Student: The target is a bacterial cyclic nucleotide-binding domain-containing protein: MVELADDKYAKYEKYRPLVESIELFDGIEFKNCIKIMAMALQSKIMTGDVIFRKGDAGREMYVVLKGRVQIVDEDVRGDRTLAVLGEGETFGEMAFFERKERSAKAVAMDNCILLALDEDRIQRLLTKSVAVRLLFNLSRMLSRRLRDTNLLLARAKEH

The starting nanobody, numbered sequentially along its chain, is: QVQLVESGGGLVQAGGSLRLSCTASGRSFSDDDMAWFRQAPGKEREFLATVIEILRKNYYMDSVKGRFTISRDKGKNTVYLQMDSLKPEDTAVYYCTANNILNFDEEYWGQGTQVTVSS

Here is the predicted structure of the unmutated complex.
């Protein structure tokens, strides 16, 4: 076999468009994105499967690589959809940040591929610059979701 | 017993065309991200083109964009590289690869097929 170059990250160039589609990774160097992907757990979740329930202890943050995930507020009088998240979007960040149990149920609406990120795995890769960009990206996403929630609340007050 | 077998290489004059094939066996590769790389003598292996199944998108390096076209036939478990307007600098061993995002670090490589473009 021909002697190969030692650049471990050149072979991952094929995934550049995927990495660029992930909102959480915006502004993070490709090399660091690949390191995060390699340390994360990838999983296939079938339509209708529950990813986690309200009250569960797990703290992973998830990125939707394929499919749609429904975030549901479980209530004794009936479940309410809080959000539907698509490809490139992140969920589960509240339990991750707050180090608390899950605040809602997450259910796959399609066959999904998810990237699971836990604090212990991510901490091995966090430089100051990566941490700052992740926090900024998460803050931006939370800001957008708050705006969307405010719009839904305004519509719910209309008859 | 997963195998990738490239074919379709050979000698062609500059300006000509070749179509490479890569047939996978041992399992279905319909959900895999299939890609083509090449390696010229004394150079590093170079990524060329891929089908990214999760994005349903083809992606090409600038050096081959517009000249090379990747496609696949999932029923035949085969990926193709149509190479047009070939240049002597395209002379290399061409490799097919496959991996799945669910096993990000695990990948499969073919043995390679030689493409030689004469001036």
């Amino acid at each position: 076999m021909v002697e190969l170059a030692d650049d471990k990250y050149a072979k991952y160039e094929k995934y550049r468009p995927l990495v660029e589609s992930i909102e959480l990774f915006d502004g993070i160097e490709f090399k660091n994105c690949i390191k995060i992907m390699a340390m994360a757990l990838q999983s296939k979740i079938m339509t209708g499967d529950v990813i986690f329930r309200k009250g569960d202890a797990g703290r992973e943050m998830y990125v939707v690589l394929k499919g749609r995930v429904q975030i549901v507020d479980e209530d004794v009088r009936g479940d309410r959809t809080l959000a539907v998240l698509g490809e490139g979007e992140t969920f589960g960040e509240m339990a991750f940040f707050e180090r608390k149990e899950r605040s809602a149920k997450a259910v796959a609406m399609d066959n999904c591929i998810l990237l699971a990120l836990d604090e212990d795995r991510i901490q091995r890769l966090l430089t100051k610059s990566v941490a700052v960009r992740l926090l900024f990206n998460l803050s931006r996403m939370l800001s957008r979701r708050l705006r969307d929630t405010n719009l839904l609340l305004a519509r719910a007050k209309e008859h | 017993q997963v195998q990738l077998v490239e074919s379709g290489g050979g000698l062609v004059q500059a300006g000509g065309s070749l179509r490479l094939s890569c047939t996978a066996s041992g399992r279905s590769f319909s959900d895999d991200d299939m890609a083509w790389f090449r390696q010229a003598p004394g150079k590093e292996r170079e990524f060329l083109a891929t089908v990214i199944e999760i994005l349903r998108k083809n992606y090409y390096m600038d050096s081959v964009k517009g000249r090379f076209t990747i496609s696949r036939d999932k029923g035949k478990n085969t990926v193709y590289l149509q190479m047009d307007s070939l240049k002597p600098e395209d002379t290399a061993v061409y490799y097919c690869t496959a991996n799945n995002i669910l096993n990000f670090d695990e990948e499969y490589w073919g043995q390679g097929t030689q493409v030689t473009v004469s001036s």

Tutor: None of these binders has been made or tested, so every structure and outcome is a prediction.

Student: What happens in the first round, with histidine in place of the binder's Leu102 and tyrosine in place of Phe104?

Tutor: Both sit in CDR3. Leu102 lies against the target's Gln42, Ser43 and Lys44, and Phe104 nestles among its Tyr12, Tyr15, Ile34, Met37 and Ala38. Predicted affinity falls sharply, and no reliable pose emerges. Both replacements add polarity, which may be costly to bury. The starting design remains the current lead.

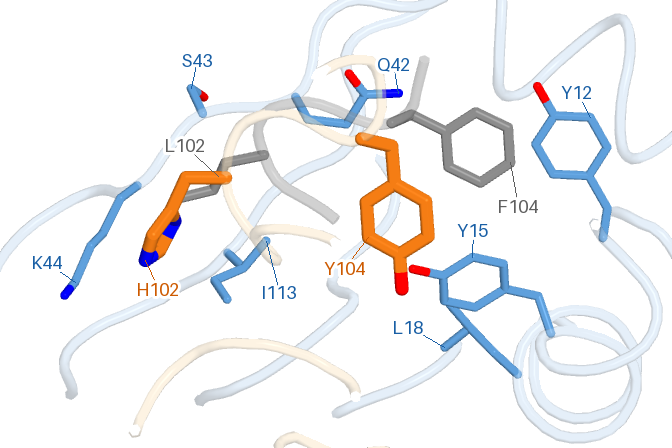
Histidine in place of Leu102 and tyrosine in place of Phe104, overlaid on the earlier pose near target Tyr15 and Gln42, with old side chains gray, new ones orange and target residues blue. The close-ups each come from a single predicted structure, whose polar contacts are dashed; some don't hold up in repeat predictions, and the text doesn't count them.

Student: And tryptophan in place of Thr50, with leucine in place of Phe104?

Tutor: Thr50, in CDR2, rests on the target's Lys14, while Phe104 fills that largely hydrophobic patch. The pair is predicted to be severely damaging and is dropped. The binding geometry is uncertain, but tryptophan may crowd Lys14, and leucine may fit the patch less well than a flat ring.

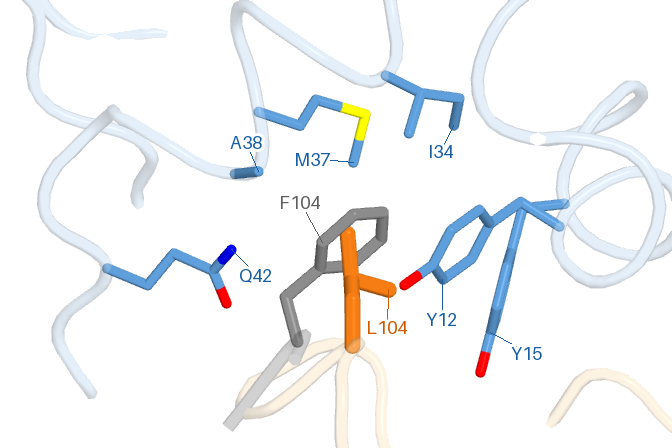
Leucine in place of Phe104, with target Tyr12, Tyr15, Ile34 and Met37.

Student: What about glycine in place of Leu102 and asparagine in place of Asp105?

Tutor: Leu102 covers the target strand from Gln42 to Lys44; Asp105 only grazes its Tyr12 and Ala38. Computed binding goes down, so the current lead stands. Gly102 just brushes target Met37, Gln42 and Leu115, and Asn105 brushes Ala38. The binder's Asp33 loses its hydrogen bond and packing with target Tyr15. Gains elsewhere, including a salt bridge from binder Glu107 to target Lys14, apparently cannot offset the losses.

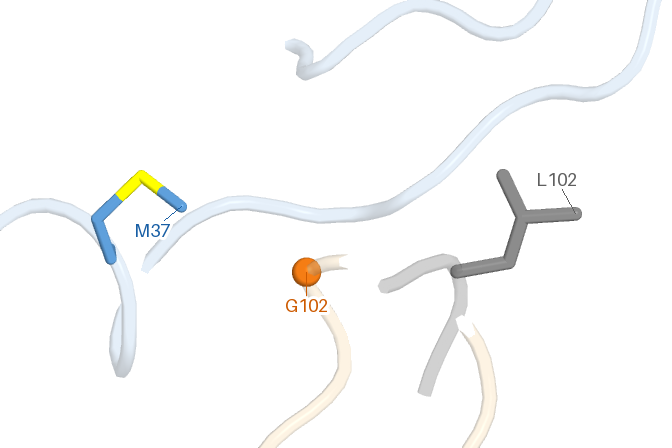
Glycine in place of Leu102 near target Met37, with the old binder overlaid on the new pose.

Student: Suppose we put tyrosine in place of both Asp33 and Leu55?

Tutor: Asp33, in CDR1, hydrogen-bonds to the target's Tyr15, and Leu55, in CDR2, packs against its Pro17 and Leu18. This is computed to be highly unfavorable, and neither change is kept. No dependable complex is modelled, though two bulky rings could plausibly disrupt both the hydrogen bond and the packing.

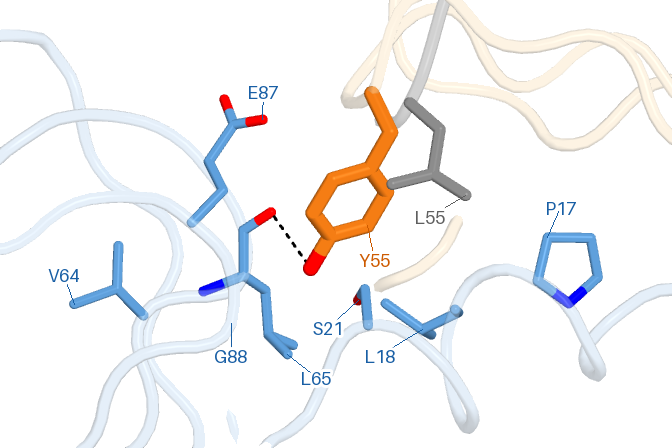
Tyrosine in place of Leu55, with target Pro17, Leu18 and Ser21.

Student: How about tryptophan in place of Asn99 and leucine in place of Ile101?

Tutor: In CDR3, Asn99 hydrogen-bonds to target Lys14 and Tyr15, while Ile101 sits against Tyr15, Leu18 and Ile113. Predicted affinity falls steeply, leaving the current lead in place. With the pose unresolved, I can only suspect that tryptophan is too large for this polar site, or that leucine branches in the wrong place.

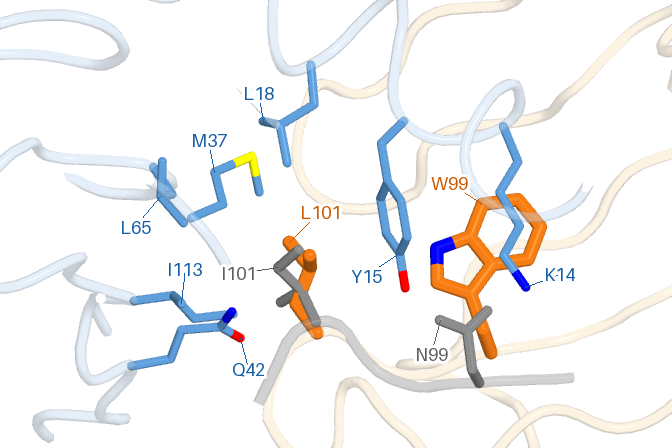
Tryptophan in place of Asn99 and leucine in place of Ile101, with target Lys14, Tyr15, Leu18 and Ile113.

Student: What comes of isoleucine in place of Asn100, plus tyrosine in place of Phe104?

Tutor: Asn100 skims the target's Tyr15, and Phe104 occupies the patch between Tyr15 and Met37. The combination is predicted to be strongly deleterious, yields no trustworthy pose, and is discarded. Tyr104 has now appeared in two large setbacks, so its hydroxyl may be unwelcome, although it has company both times.

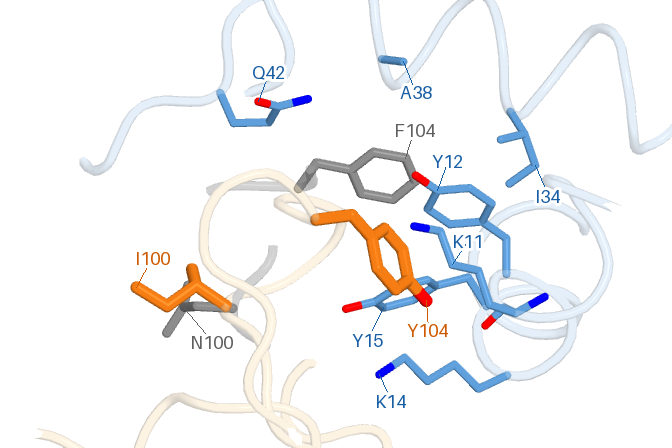
Isoleucine in place of Asn100 and tyrosine in place of Phe104, overlaid on the earlier pose near target Tyr12, Tyr15 and Ile34.

Student: And aspartate in place of Ile52, with valine in place of Asp105?

Tutor: Ile52, in CDR2, leans on target Pro17; Asp105 has only glancing contact with Tyr12 and Ala38. Computed binding goes far down, and both changes are set aside. The modelled placement is unreliable, but a carboxylate against proline's nonpolar ring would probably shed water without gaining a partner.

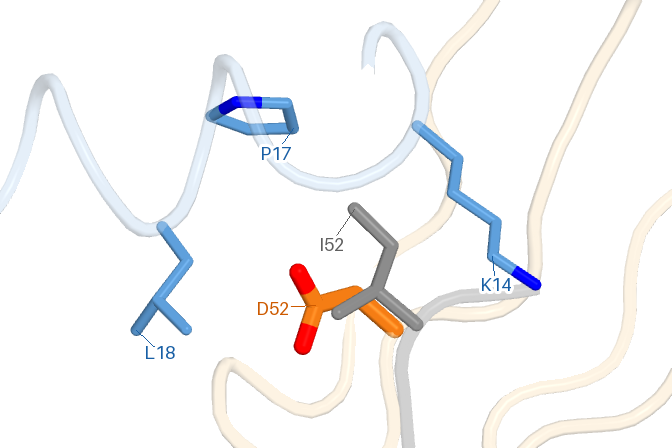
Aspartate in place of Ile52, with target Lys14, Pro17 and Leu18.

Student: What does isoleucine in place of Thr97 do, alongside valine in place of Ile101?

Tutor: Thr97, in CDR3, hardly reaches the target's Lys14, whereas Ile101 spans Tyr15, Leu18 and Ile113. These modest changes are computed to be very unfavorable, so the current lead holds. Valine could leave a gap and Ile97 could crowd its neighbors, but there is no credible pose to settle it.

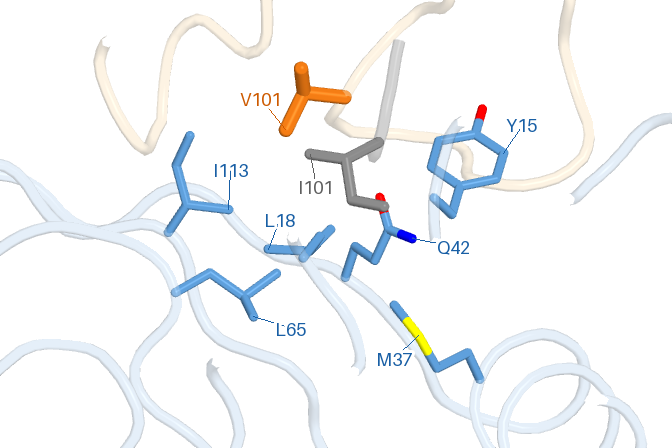
Valine in place of Ile101, with target Tyr15, Leu18 and Ile113.

Student: What about tyrosine in place of Leu55 and asparagine in place of Tyr59?

Tutor: Leu55 touches target Pro17 and Leu18. Tyr59, also in CDR2, hydrogen-bonds to Glu13 and lies across Lys14, Arg16 and Pro17. Predicted affinity falls heavily, with no convincing complex, and the variant is dropped. Asparagine probably cannot cover that much helix, and Tyr55 may again be too bulky.

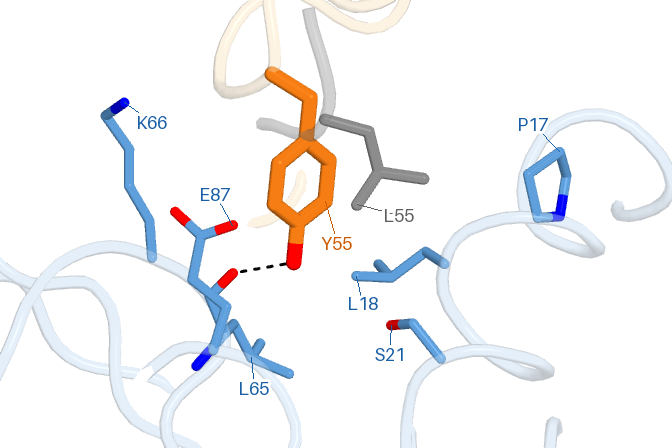
Tyrosine in place of Leu55, with target Pro17, Leu18 and Leu65.

Student: Suppose we use proline in place of Leu102 and glycine in place of Asp105?

Tutor: Leu102 rests on the target's strand around Ser43, and Asp105 is on the fringe near Ala38. The pair is predicted to be badly damaging and goes no further. Its pose is uncertain. Proline restricts the backbone and glycine loosens it, so either might reshape CDR3.

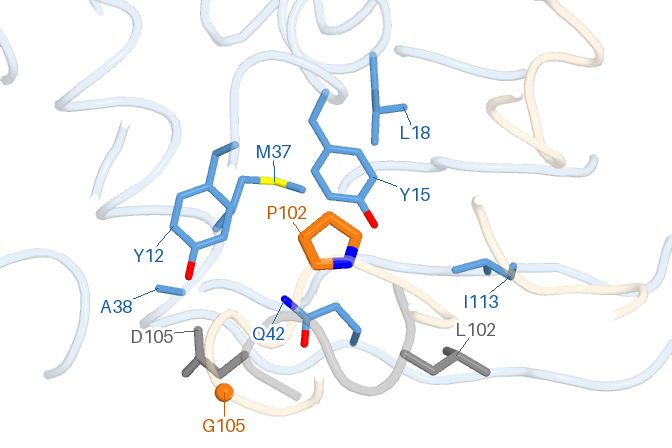
Proline in place of Leu102 and glycine in place of Asp105, overlaid on the earlier pose near target Ala38, Gln42 and Ile113.

Student: And glutamate in place of Leu55, with leucine in place of Phe104?

Tutor: Both original residues make nonpolar contacts, Leu55 with target Pro17 and Leu18, and Phe104 with the patch around Ile34. Computed binding goes down drastically, so the current lead is unchanged. No clear pose forms; a charge beside Leu18 and the missing aromatic ring are both plausible causes.

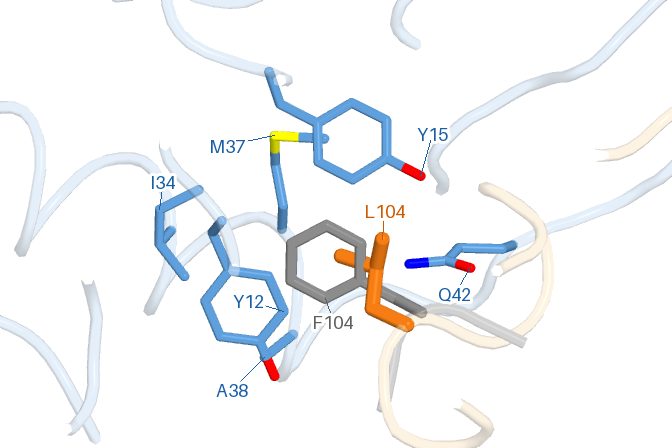
Leucine in place of Phe104, with target Tyr15, Ile34, Met37 and Ala38.

Student: How about methionine in place of Leu55 and threonine in place of Asp105?

Tutor: Leu55 sits on target Pro17 and Leu18, while Asp105 grazes Tyr12 and Ala38. This is predicted to be beneficial, and the variant becomes the current lead. Met55 keeps both contacts, and Thr105 now packs against Ala38. Flexible, nonpolar methionine plausibly suits its site, and threonine offers a methyl group while staying polar. The credit cannot be divided between them.

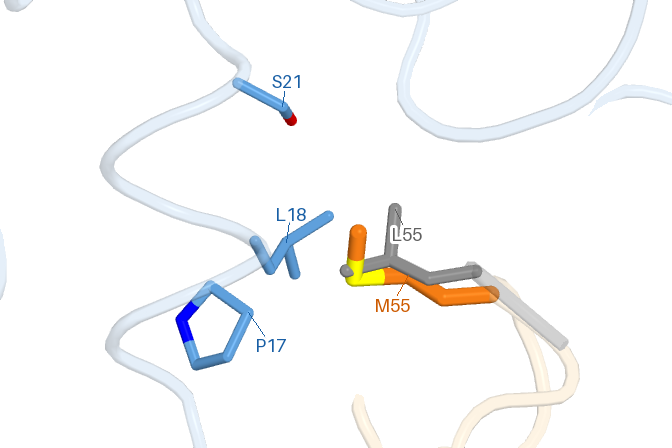
Methionine in place of Leu55, with target Pro17, Leu18 and Ser21.

Student: From there, what about isoleucine in place of Lys57 and tyrosine in place of Asn100?

Tutor: Lys57, in CDR2, lies against target Pro17, and Asn100 skims Tyr15. Predicted affinity falls, and neither is kept. Ile57 retains Pro17, but Tyr100 only brushes Tyr15, Gln42, Lys44 and Ile113. Although the binder's Ile101 gains a backbone hydrogen bond to target Gln42, its Asn99 stops packing on Tyr15 and its Leu102 leaves Ser43 and Lys44. The added ring may displace the loop.

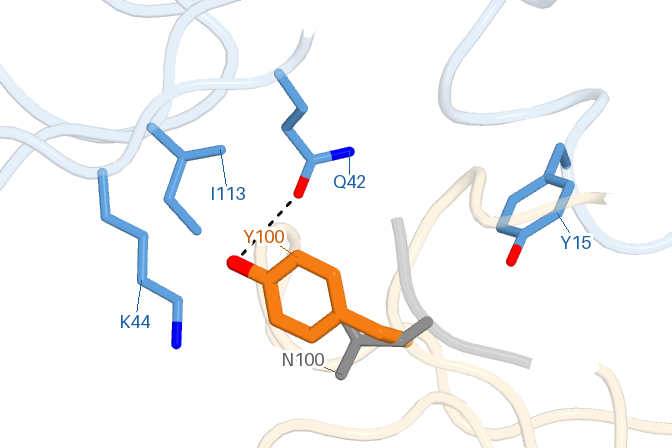
Tyrosine in place of Asn100, with target Tyr15, Gln42, Lys44 and Ile113.

Student: And leucine in place of Ile101, with proline in place of Leu102?

Tutor: Ile101 packs against target Tyr15, Leu18 and Ile113, and Leu102 against Gln42 through Lys44. The result is computed to be strongly unfavorable, so the current lead stays. Pro102 makes a backbone hydrogen bond to Gln42 and rests on Ile113, but Leu101 scarcely reaches Tyr15 or Ile113. The binder's Asp33 loses Tyr15, and Asn99 no longer packs on it. That loosened hold on Tyr15 probably explains much of the drop.

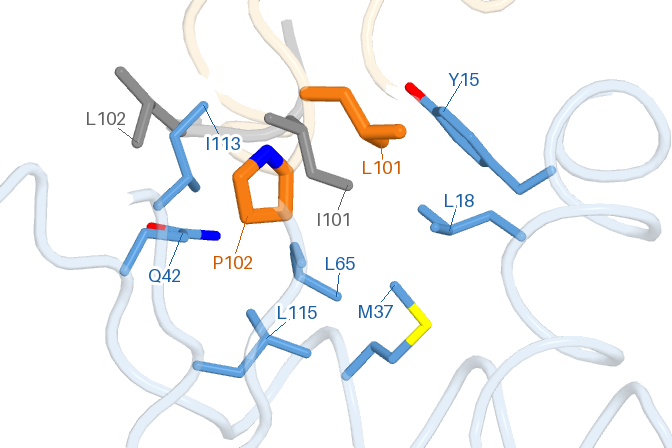
Leucine in place of Ile101 and proline in place of Leu102, with target Tyr15, Leu18, Gln42 and Ile113.

Student: What happens with glutamine in place of Met55 and aspartate in place of Asn99?

Tutor: Met55 covers target Pro17 and Leu18; Asn99 hydrogen-bonds to Lys14 and Tyr15. The changes are predicted to be highly deleterious and are dropped. The geometry is in doubt, but glutamine brings polarity to a nonpolar spot, and aspartate, unlike asparagine, has no side-chain hydrogen to donate.

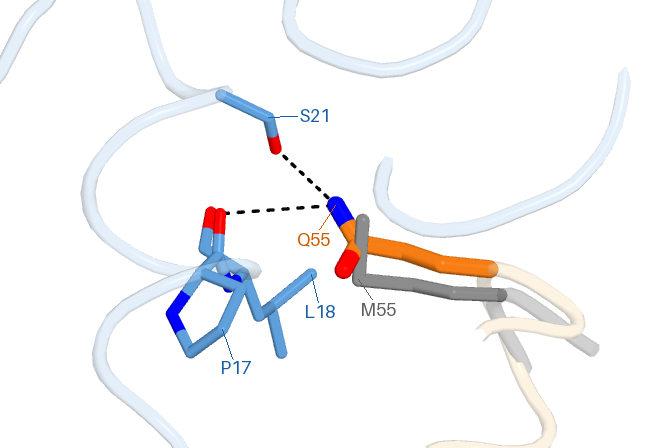
Glutamine in place of Met55, with target Pro17, Leu18 and Ser21.

Student: And leucine in place of Ile52, with serine in place of Asn99?

Tutor: In the current lead, Ile52 touches target Tyr15 and Pro17, and Asn99 packs on Tyr15 besides making its hydrogen bonds. Computed binding goes up, so both changes are carried forward. Leu52 keeps both contacts. Ser99 gives up the packing but still bonds to Lys14 and Tyr15, and the binder's Ala35 now packs against Lys14. Smaller serine may let the surfaces settle closer, though leucine could contribute too.

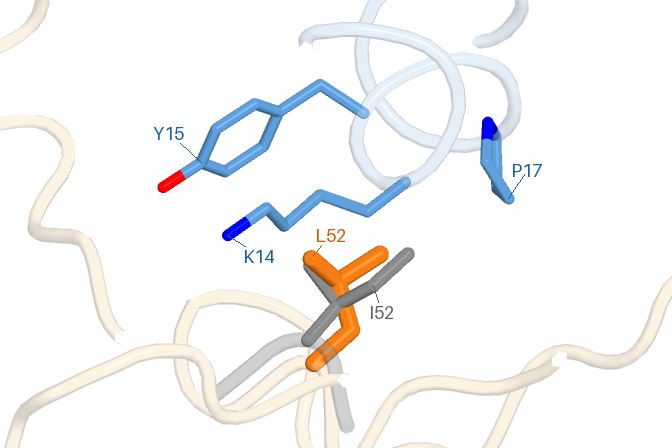
Leucine in place of Ile52, with target Lys14, Tyr15 and Pro17.

Student: What about leucine in place of Met55 and aspartate in place of Glu107?

Tutor: Met55 rests on target Pro17 and Leu18. Glu107, in CDR3, packs on Lys11 and forms a salt bridge with Lys14. The pair is predicted to be about neutral, and the current lead is retained. Leu55 keeps the same contacts, Asp107 pairs with Lys11 instead, and the binder's Ile101 stops packing on Tyr15. Preserving each side chain's chemistry seems to be enough here.

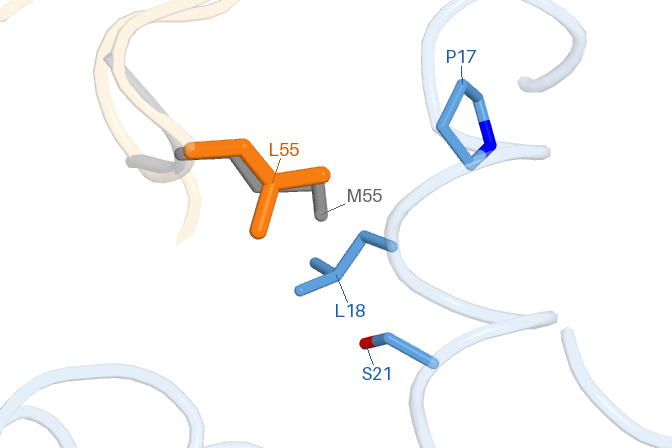
Leucine in place of Met55, with target Pro17, Leu18 and Ser21.

Student: And aspartate in place of Thr50, with valine in place of Leu102?

Tutor: Thr50 touches target Lys14, and Leu102 lies along Gln42, Ser43 and Lys44. Predicted affinity falls a long way, no reliable pose remains, and neither change is kept. A nearby lysine does not guarantee a salt bridge, so aspartate may end up buried unpaired; valine may also be too short.

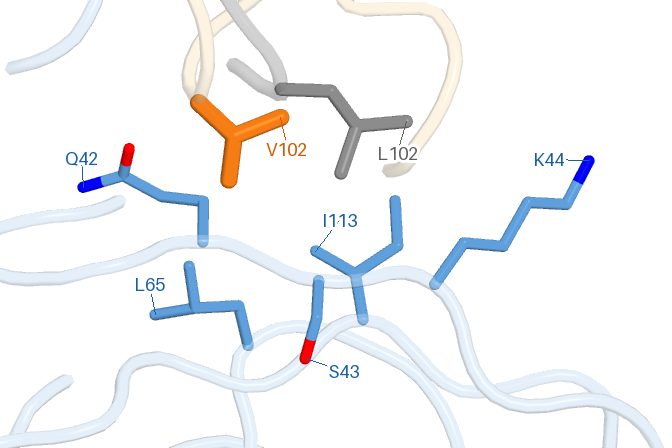
Valine in place of Leu102, overlaid on the earlier pose near target Gln42, Ser43 and Lys44.

Student: Which design comes out best overall?

Tutor: The one with leucine in place of Ile52, methionine in place of Leu55, serine in place of Asn99 and threonine in place of Asp105. Its predicted binding is far better than the starting design's, and its interface is modelled with confidence.

Its sequence is: QVQLVESGGGLVQAGGSLRLSCTASGRSFSDDDMAWFRQAPGKEREFLATVLEIMRKNYYMDSVKGRFTISRDKGKNTVYLQMDSLKPEDTAVYYCTASNILNFTEEYWGQGTQVTVSS

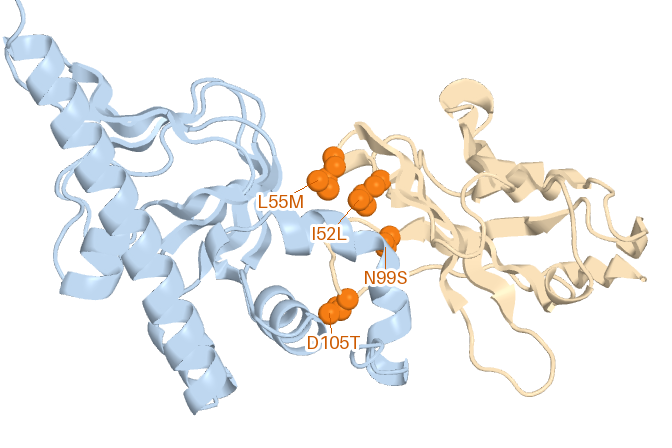
The whole final complex, with the target pale blue, the binder pale orange and side chains that differ from the start as orange spheres.

Student: So what does this target want from a binder?

Tutor: The predictions favor a close fit around the target's Lys14 and Tyr15, with hydrogen bonds from the binder's Asp33 and a small, uncharged polar residue at 99. They favor aliphatic side chains at binder positions 52, 54 and 55, and Tyr59's ring, over the helix carrying Pro17 and Leu18. In CDR3, they favor Ile101 against target Tyr15, Leu18 and Ile113, Leu102 along the Gln42 strand, Phe104 in the hydrophobic patch, Thr105 beside Ala38, and an acid at 107 near Lys11 and Lys14.

Since every change comes paired, the warnings are inferences. The predictions argue against charged or polar groups at 52 and 55, bulky rings at 33, 50, 55 and 99, aspartate at 50 or 99, and replacing Ile101, Leu102 or Phe104, even with close relatives.